Target, an HNH domain-containing protein from Microbacteriaceae (possibly a single domain of it): MAGRDKSTKARQFRADMKAIWQAINQACGICGQATIDWDAPPNQPDSFELDHIHPLVRRPDLEFEPSNVRPSHHRCNRSRGAGRPMAVVGETSEAW

Starting antibody Fv: VH: EVQLVESGGGLIQPGGSLRLSCAASGLTVGLNYMSWVRQAPGKGLEWVSVISPLGSTDYADSVKGRFTISRDNSKNTLYLQMNSLRAEDTAVYYCARLGLGTSSWGQGTLVTVSS VL: DIQMTQSPSSLSASVGDRVTITCQASQDISDDLNWYQQKPGKAPKLLIYDATRLQTGVPSRFSGSGSGTDFTFTISSLQPEDIATYYCQQDYSDSYTFGQGTRLEIK

The site combined a helical stretch of the target, from T8 to I20, with the loop from R59 to P66. Antibody residues are marked HC (heavy chain) or LC (light chain) and numbered sequentially along each chain; unmarked residues are the target's. All structures, and every gain or loss described here, came from computation rather than measurement.

In the starting model, LC D32, LC D50 and LC D91 formed salt bridges with K9, while HC L100 rested against K9 and F64. HC R97 paired with E65, and HC Y33 hydrogen-bonded to D16. HC L31 lay against I20 and P66, and HC L54 against D16, A19 and I20.

## Design 1: HC 100 and 101

HC L100->Q/HC G101->N was predicted to be strongly beneficial relative to the start. In CDR-H3, the glutamine kept the leucine's contact with F64 and exchanged its packing against K9 for a hydrogen bond to Q12. The glycine had made no lasting contact, whereas the asparagine hydrogen-bonded to K9 and touched F64. HC Y33 also settled against Q12. Amides probably suited this spot because they can lie against an aromatic ring while bonding to its polar neighbors. Both substitutions were carried forward.

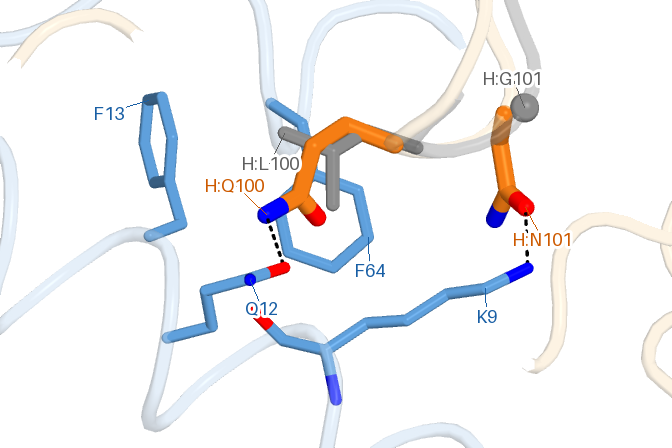
HC L100->Q/HC G101->N beside K9, Q12, F13 and F64, with old side chains gray, new ones orange and target residues blue. In every panel, a dashed line is a polar contact in that particular model; the text goes by what most predictions agree on, which may be fewer bonds.

## Design 2: HC 100 and LC 30

HC Q100->A/LC S30->D was expected to be a much weaker binder than design 1. Alanine could not hydrogen-bond to Q12 and only grazed F64. In CDR-L1, the serine had brushed R4 and D5, but the aspartate found no steady partner. The pose moved, and HC Y33 lost its packing against Q12. Shortening the glutamine was a plausible cause, though the aspartate may have contributed.

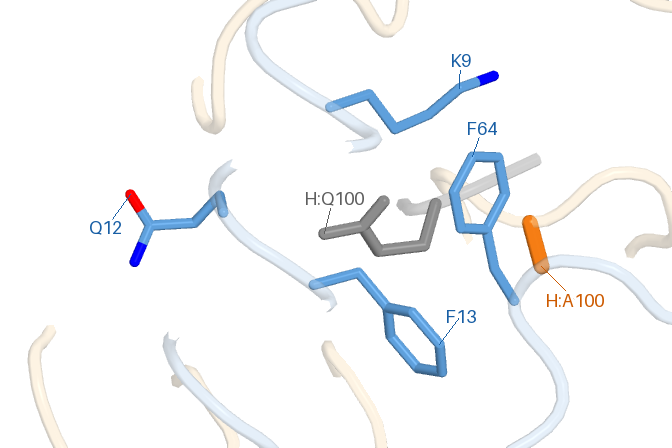
HC Q100->A with target K9, Q12, F13 and F64.

## Design 3: HC 53 and LC 32

HC P53->R/LC D32->G was predicted to be strongly deleterious. The CDR-H2 proline had lightly touched D16 and I20, and the CDR-L1 aspartate had paired with K9. The variant could not be placed reliably, so its contacts were unknown. Glycine removed a charge partner for K9, and arginine may have been too bulky beside the helix.

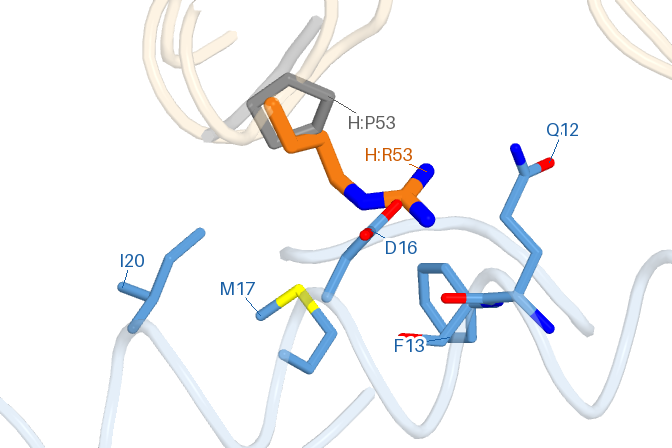
HC P53->R laid onto the earlier design's pose, near D16, M17 and I20.

## Design 4: HC 32 and 101

For HC N32->Y/HC N101->W, the prediction was a much weaker binder. HC N32, in CDR-H1, had rested on P66, while HC N101 had bonded to K9 and touched F64. No dependable binding mode emerged. Both substitutions put large rings in place of compact amides, which may have crowded the target loop.

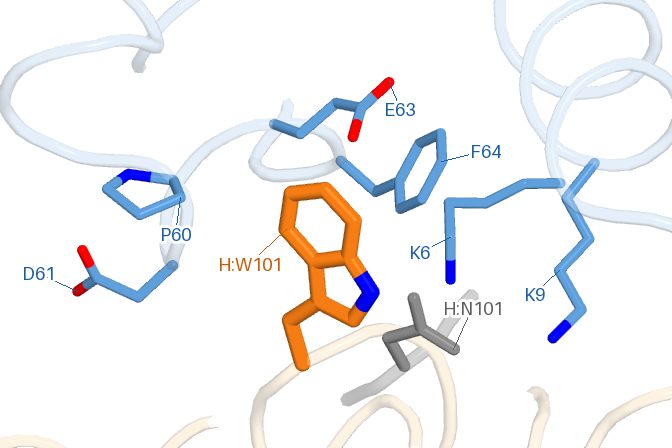
HC N101->W among K9, P60, D61, E63 and F64.

## Design 5: LC 56 and 94

LC T56->R/LC D94->Q was predicted to be beneficial. In CDR-L2, threonine had only skimmed D61; arginine lay against both D61 and R59, despite sharing the latter's charge. The CDR-L3 glutamine, like the aspartate before it, hardly reached Q12.

The pose shifted toward contacts with the loop. HC Q100 and HC Y33 let go of Q12, while HC Q100 hydrogen-bonded to the F64 backbone and HC N101 to the P60 backbone, also touching D61. This closer engagement may explain the gain better than either new side chain does. With both substitutions, this became the best design so far.

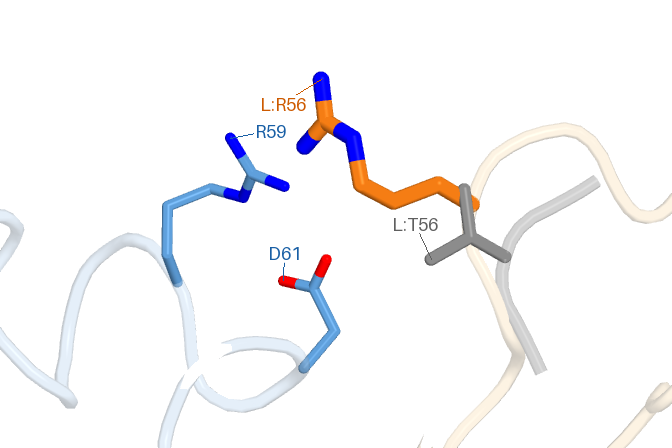
LC T56->R next to target R59 and D61.

## Design 6: HC 31 and LC 49

HC L31->V/LC Y49->F was expected to bind much more weakly than design 5. In CDR-H1, valine kept the leucine's contacts with I20 and P66. At the framework position, phenylalanine still lay against P60 and D61 but lacked the tyrosine's hydrogen bond to the D61 backbone. HC N101 also lost a bond to E63, while HC P53 gained contact with D16. The missing hydroxyl was the clearest chemical loss, although the shorter valine may also have fitted less snugly.

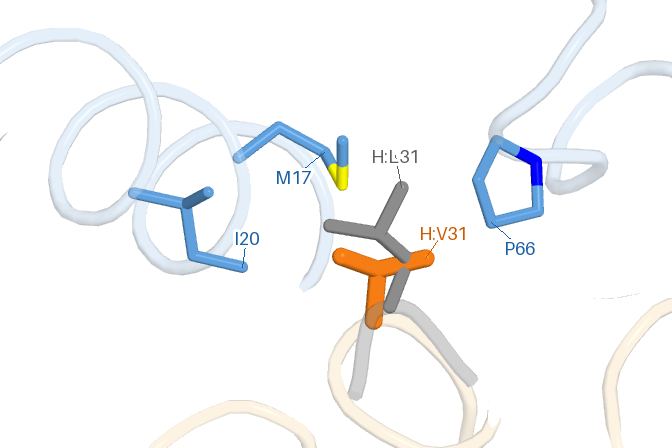
HC L31->V with target M17, I20 and P66.

## Design 7: LC 32 and 56

A strongly deleterious effect was predicted for LC D32->Q/LC R56->V. The aspartate had formed a salt bridge with K9, and the arginine had covered R59 and D61. The new complex was too uncertain to interpret. Glutamine is polar but uncharged, so, as with glycine in design 3, losing the acid beside K9 was a reasonable suspect. The shorter valine may also have lost hold of the loop.

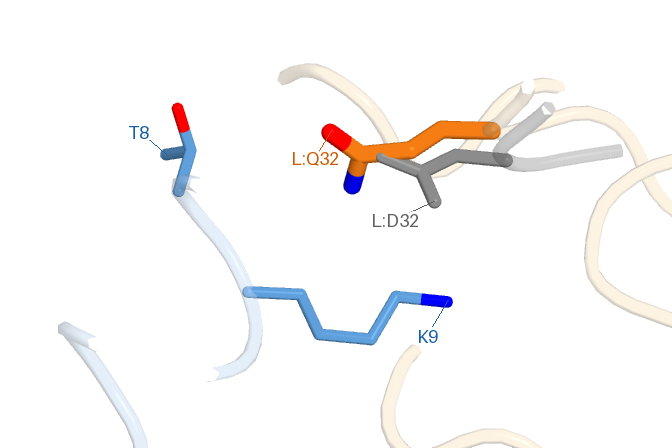
LC D32->Q beside target T8 and K9.

## Design 8: HC 97 and 101

HC R97->S/HC N101->K was predicted to be highly deleterious. Serine gave up the CDR-H3 arginine's salt bridge with E65. Lysine kept contact with D61 and F64 and turned a hydrogen bond with E63 into a salt bridge, but lost the bond to the P60 backbone. HC T102 picked up D61 and E65; meanwhile LC Y49 left P60, and LC D50 parted from R4 and K9. The new charge pair apparently did not repay this wider disruption.

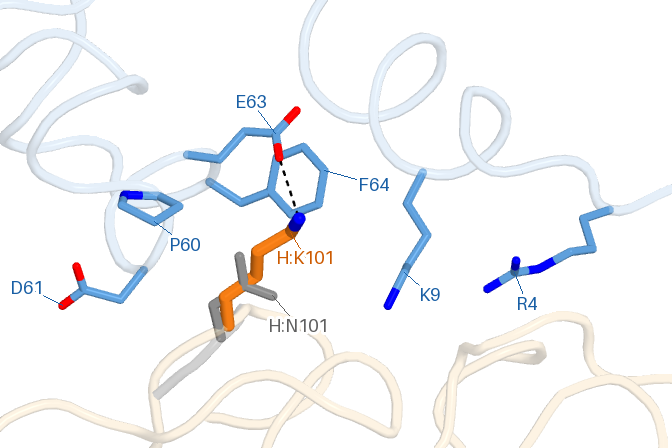
HC N101->K with target K9, P60, D61, E63 and F64.

## Design 9: HC 33 and 97

HC Y33->F/HC R97->P was expected to be a far weaker binder, and its position on the target was unresolved. Phenylalanine lacked the hydroxyl that the CDR-H1 tyrosine had offered D16. Proline could not pair with E65 and may have distorted the base of CDR-H3. Either loss could have mattered.

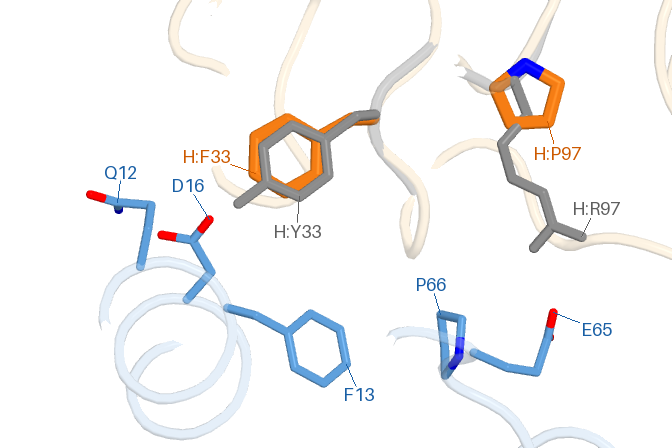
HC Y33->F/HC R97->P laid onto the earlier design's pose, with D16, E65 and P66.

## Design 10: HC 30 and 32

HC G30->Y/HC N32->G was predicted to be strongly deleterious. In CDR-H1, tyrosine turned a glancing contact with I20 into real packing, but the new glycine abandoned P66. The pose changed: HC P53 met D16, HC L54 left D16 and I20, and HC R97 separated from E65. The added ring seemed to displace existing contacts, though moving a glycine could itself have reshaped the CDR.

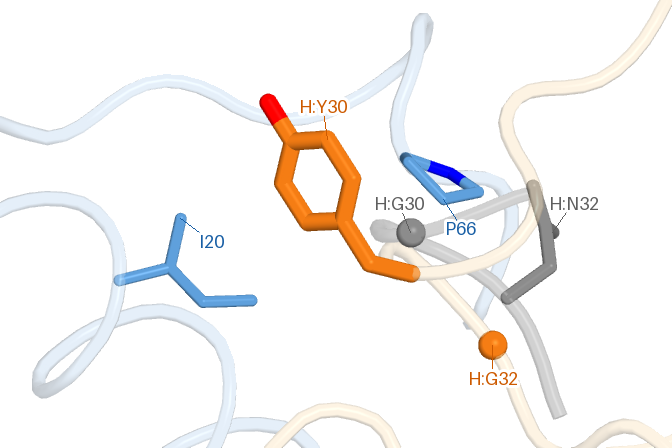
HC G30->Y/HC N32->G near target I20 and P66.

## Design 11: HC 53 and LC 53

With HC P53->V/LC R53->D, the design was expected to be a weaker binder. Valine sat more firmly against D16 and I20 than proline had. In CDR-L2, arginine had rested on P60, whereas aspartate paired with K6. The pose shifted, adding a hydrogen bond from HC N101 to K9 and a salt bridge from LC R56 to D61. However, HC L54 left D16, and HC Q100 and HC N101 lost their bonds to the loop backbone, which may have been worth more than the gains.

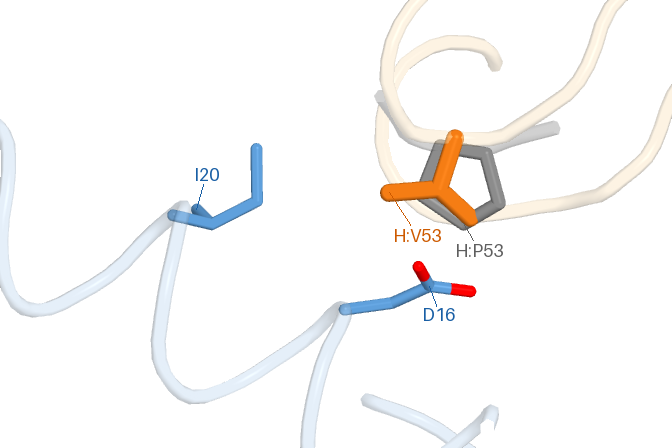
HC P53->V beside target D16 and I20.

## Design 12: HC 54 and LC 56

HC L54->I/LC R56->N was predicted to be beneficial. In CDR-H2, isoleucine retained D16 and I20 but no longer touched A19. Asparagine replaced the arginine's packing against R59 and D61 with a hydrogen bond to D61, removing a positive charge from beside R59. That relief was a plausible source of the gain, although isoleucine's share could not be separated. The bond from HC N101 to E63 and the salt bridge from LC D50 to R4 disappeared, suggesting that neither was essential. Both substitutions were kept, making this the best design so far.

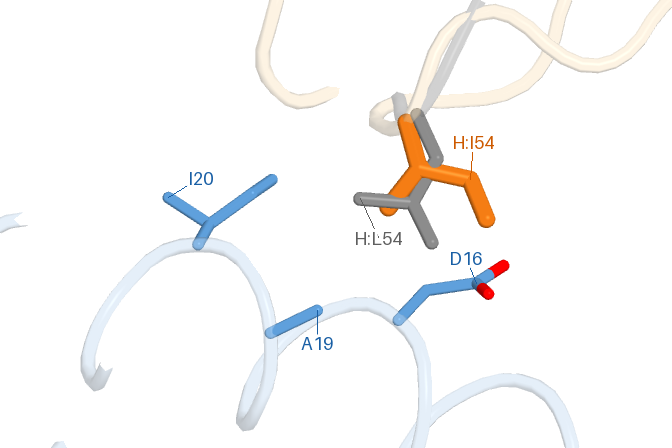
HC L54->I with target D16, A19 and I20.

## Design 13: HC 52 and LC 91

Compared with design 12, HC S52->H/LC D91->Y was expected to bind far more weakly. The CDR-H2 serine had just brushed D16, and the CDR-L3 aspartate had lain against K9 in a salt bridge. No trustworthy complex was obtained. Tyrosine removed negative charge from the cluster around K9, and either new ring may have lacked room.

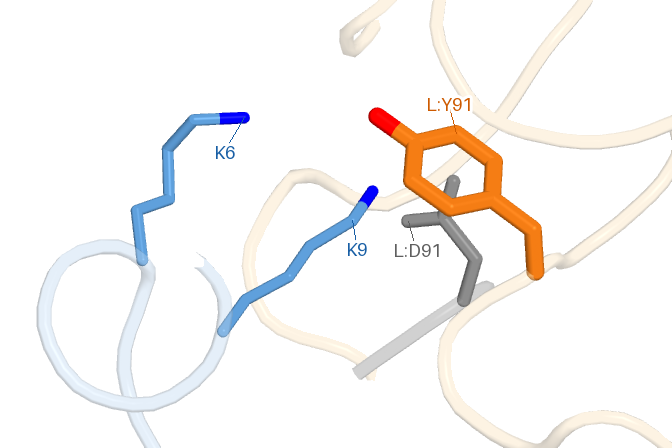
LC D91->Y near target K6 and K9.

## Design 14: LC 50 and 92

LC D50->F/LC Y92->V was predicted to be severely deleterious, and the Fv had no well-defined placement. The CDR-L3 tyrosine had made only marginal contact with T8, while the CDR-L2 aspartate had paired with K9 despite lying near the like-charged E63. Phenylalanine would remove that repulsion, but losing the salt bridge and adding a nonpolar ring among charged residues probably cost more.

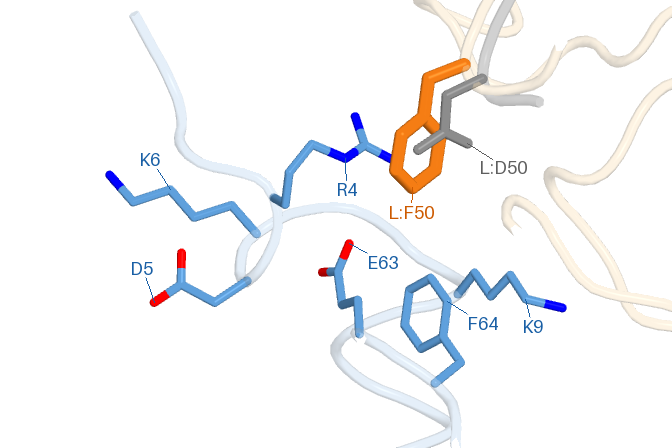
LC D50->F among R4, K6, K9, E63 and F64.

## Design 15: HC 97 and 99

HC R97->G/HC G99->L was expected to be a weaker binder. The salt bridge with E65 vanished, while leucine filled in against K9 and F64, which glycine had scarcely reached. As the pose adjusted, HC T102 met F64, and HC N101 left F64 and switched its backbone bond from P60 to D61. HC Q100 lost its bond to the F64 backbone. The drop was smaller than with the other replacements of HC R97, perhaps because the new packing partly compensated.

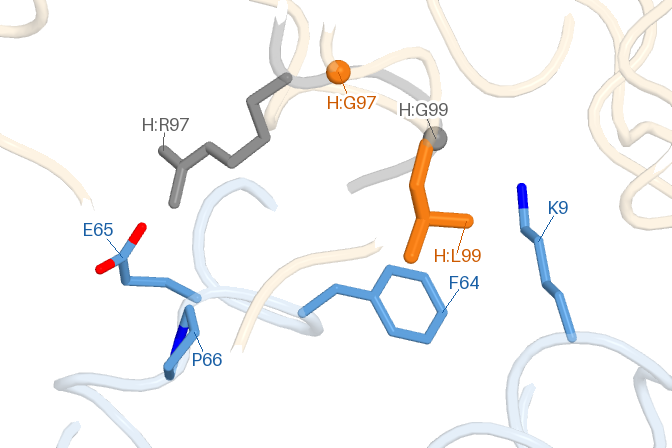
HC G99->L/HC R97->G with target K9, F64, E65 and P66.

## Design 16: HC 33 and LC 49

The prediction for HC Y33->E/LC Y49->F was strongly deleterious. The tyrosines had hydrogen-bonded to D16 and the D61 backbone, respectively, and no reliable pose was found without them. Glutamate would bring a like charge toward D16, while phenylalanine again lacked the hydroxyl for D61.

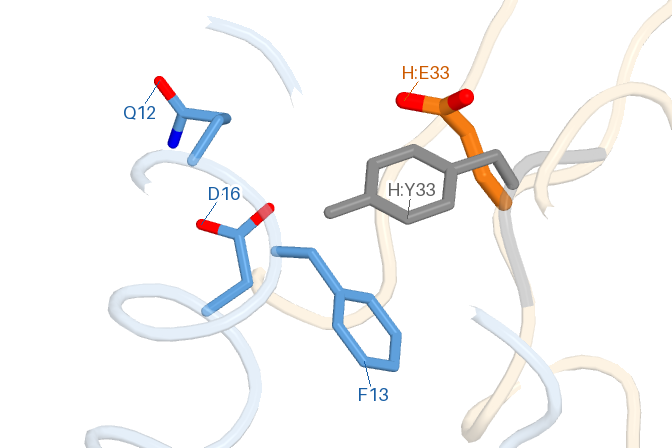
HC Y33->E laid onto the earlier design's pose, beside Q12, F13 and D16.

## The resulting design

Design 12 was the best overall, with a confidently modelled interface and much stronger predicted binding than the start. It carried HC L54->I/HC L100->Q/HC G101->N and LC T56->N/LC D94->Q.

Final sequence: VH: EVQLVESGGGLIQPGGSLRLSCAASGLTVGLNYMSWVRQAPGKGLEWVSVISPIGSTDYADSVKGRFTISRDNSKNTLYLQMNSLRAEDTAVYYCARLGQNTSSWGQGTLVTVSS VL: DIQMTQSPSSLSASVGDRVTITCQASQDISDDLNWYQQKPGKAPKLLIYDATRLQNGVPSRFSGSGSGTDFTFTISSLQPEDIATYYCQQDYSQSYTFGQGTRLEIK

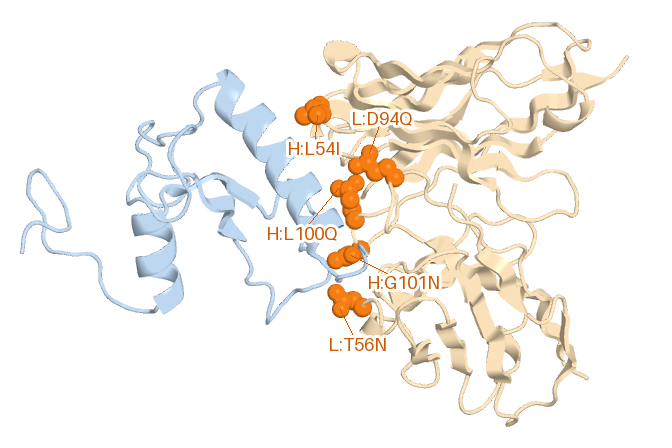
The final complex, with the target pale blue, the binder pale orange and side chains that differ from the start shown as orange spheres.

## What the target wants

Because substitutions always came in pairs, each single-position preference remained an inference. The predictions favored acids at LC 32, LC 50 and LC 91 around K9, arginine at HC 97 for E65, and tyrosines at HC 33 and LC 49 for D16 and the D61 backbone. Along the target loop they favored neutral amides: HC Q100 and HC N101 against F64 and bonded to the backbone, HC N32 against P66, and LC N56 bonded to D61. LC R53 covered P60, while aliphatic side chains, HC L31 and HC I54, suited the patch around I20.

The predictions argued against removing the acids around K9, the partner of E65 or the tyrosine hydroxyls, and more tentatively against a positive charge beside R59. Large rings in place of small interface residues fared poorly, as did designs that gained a salt bridge or extra packing while giving up the hydrogen bonds to the loop backbone.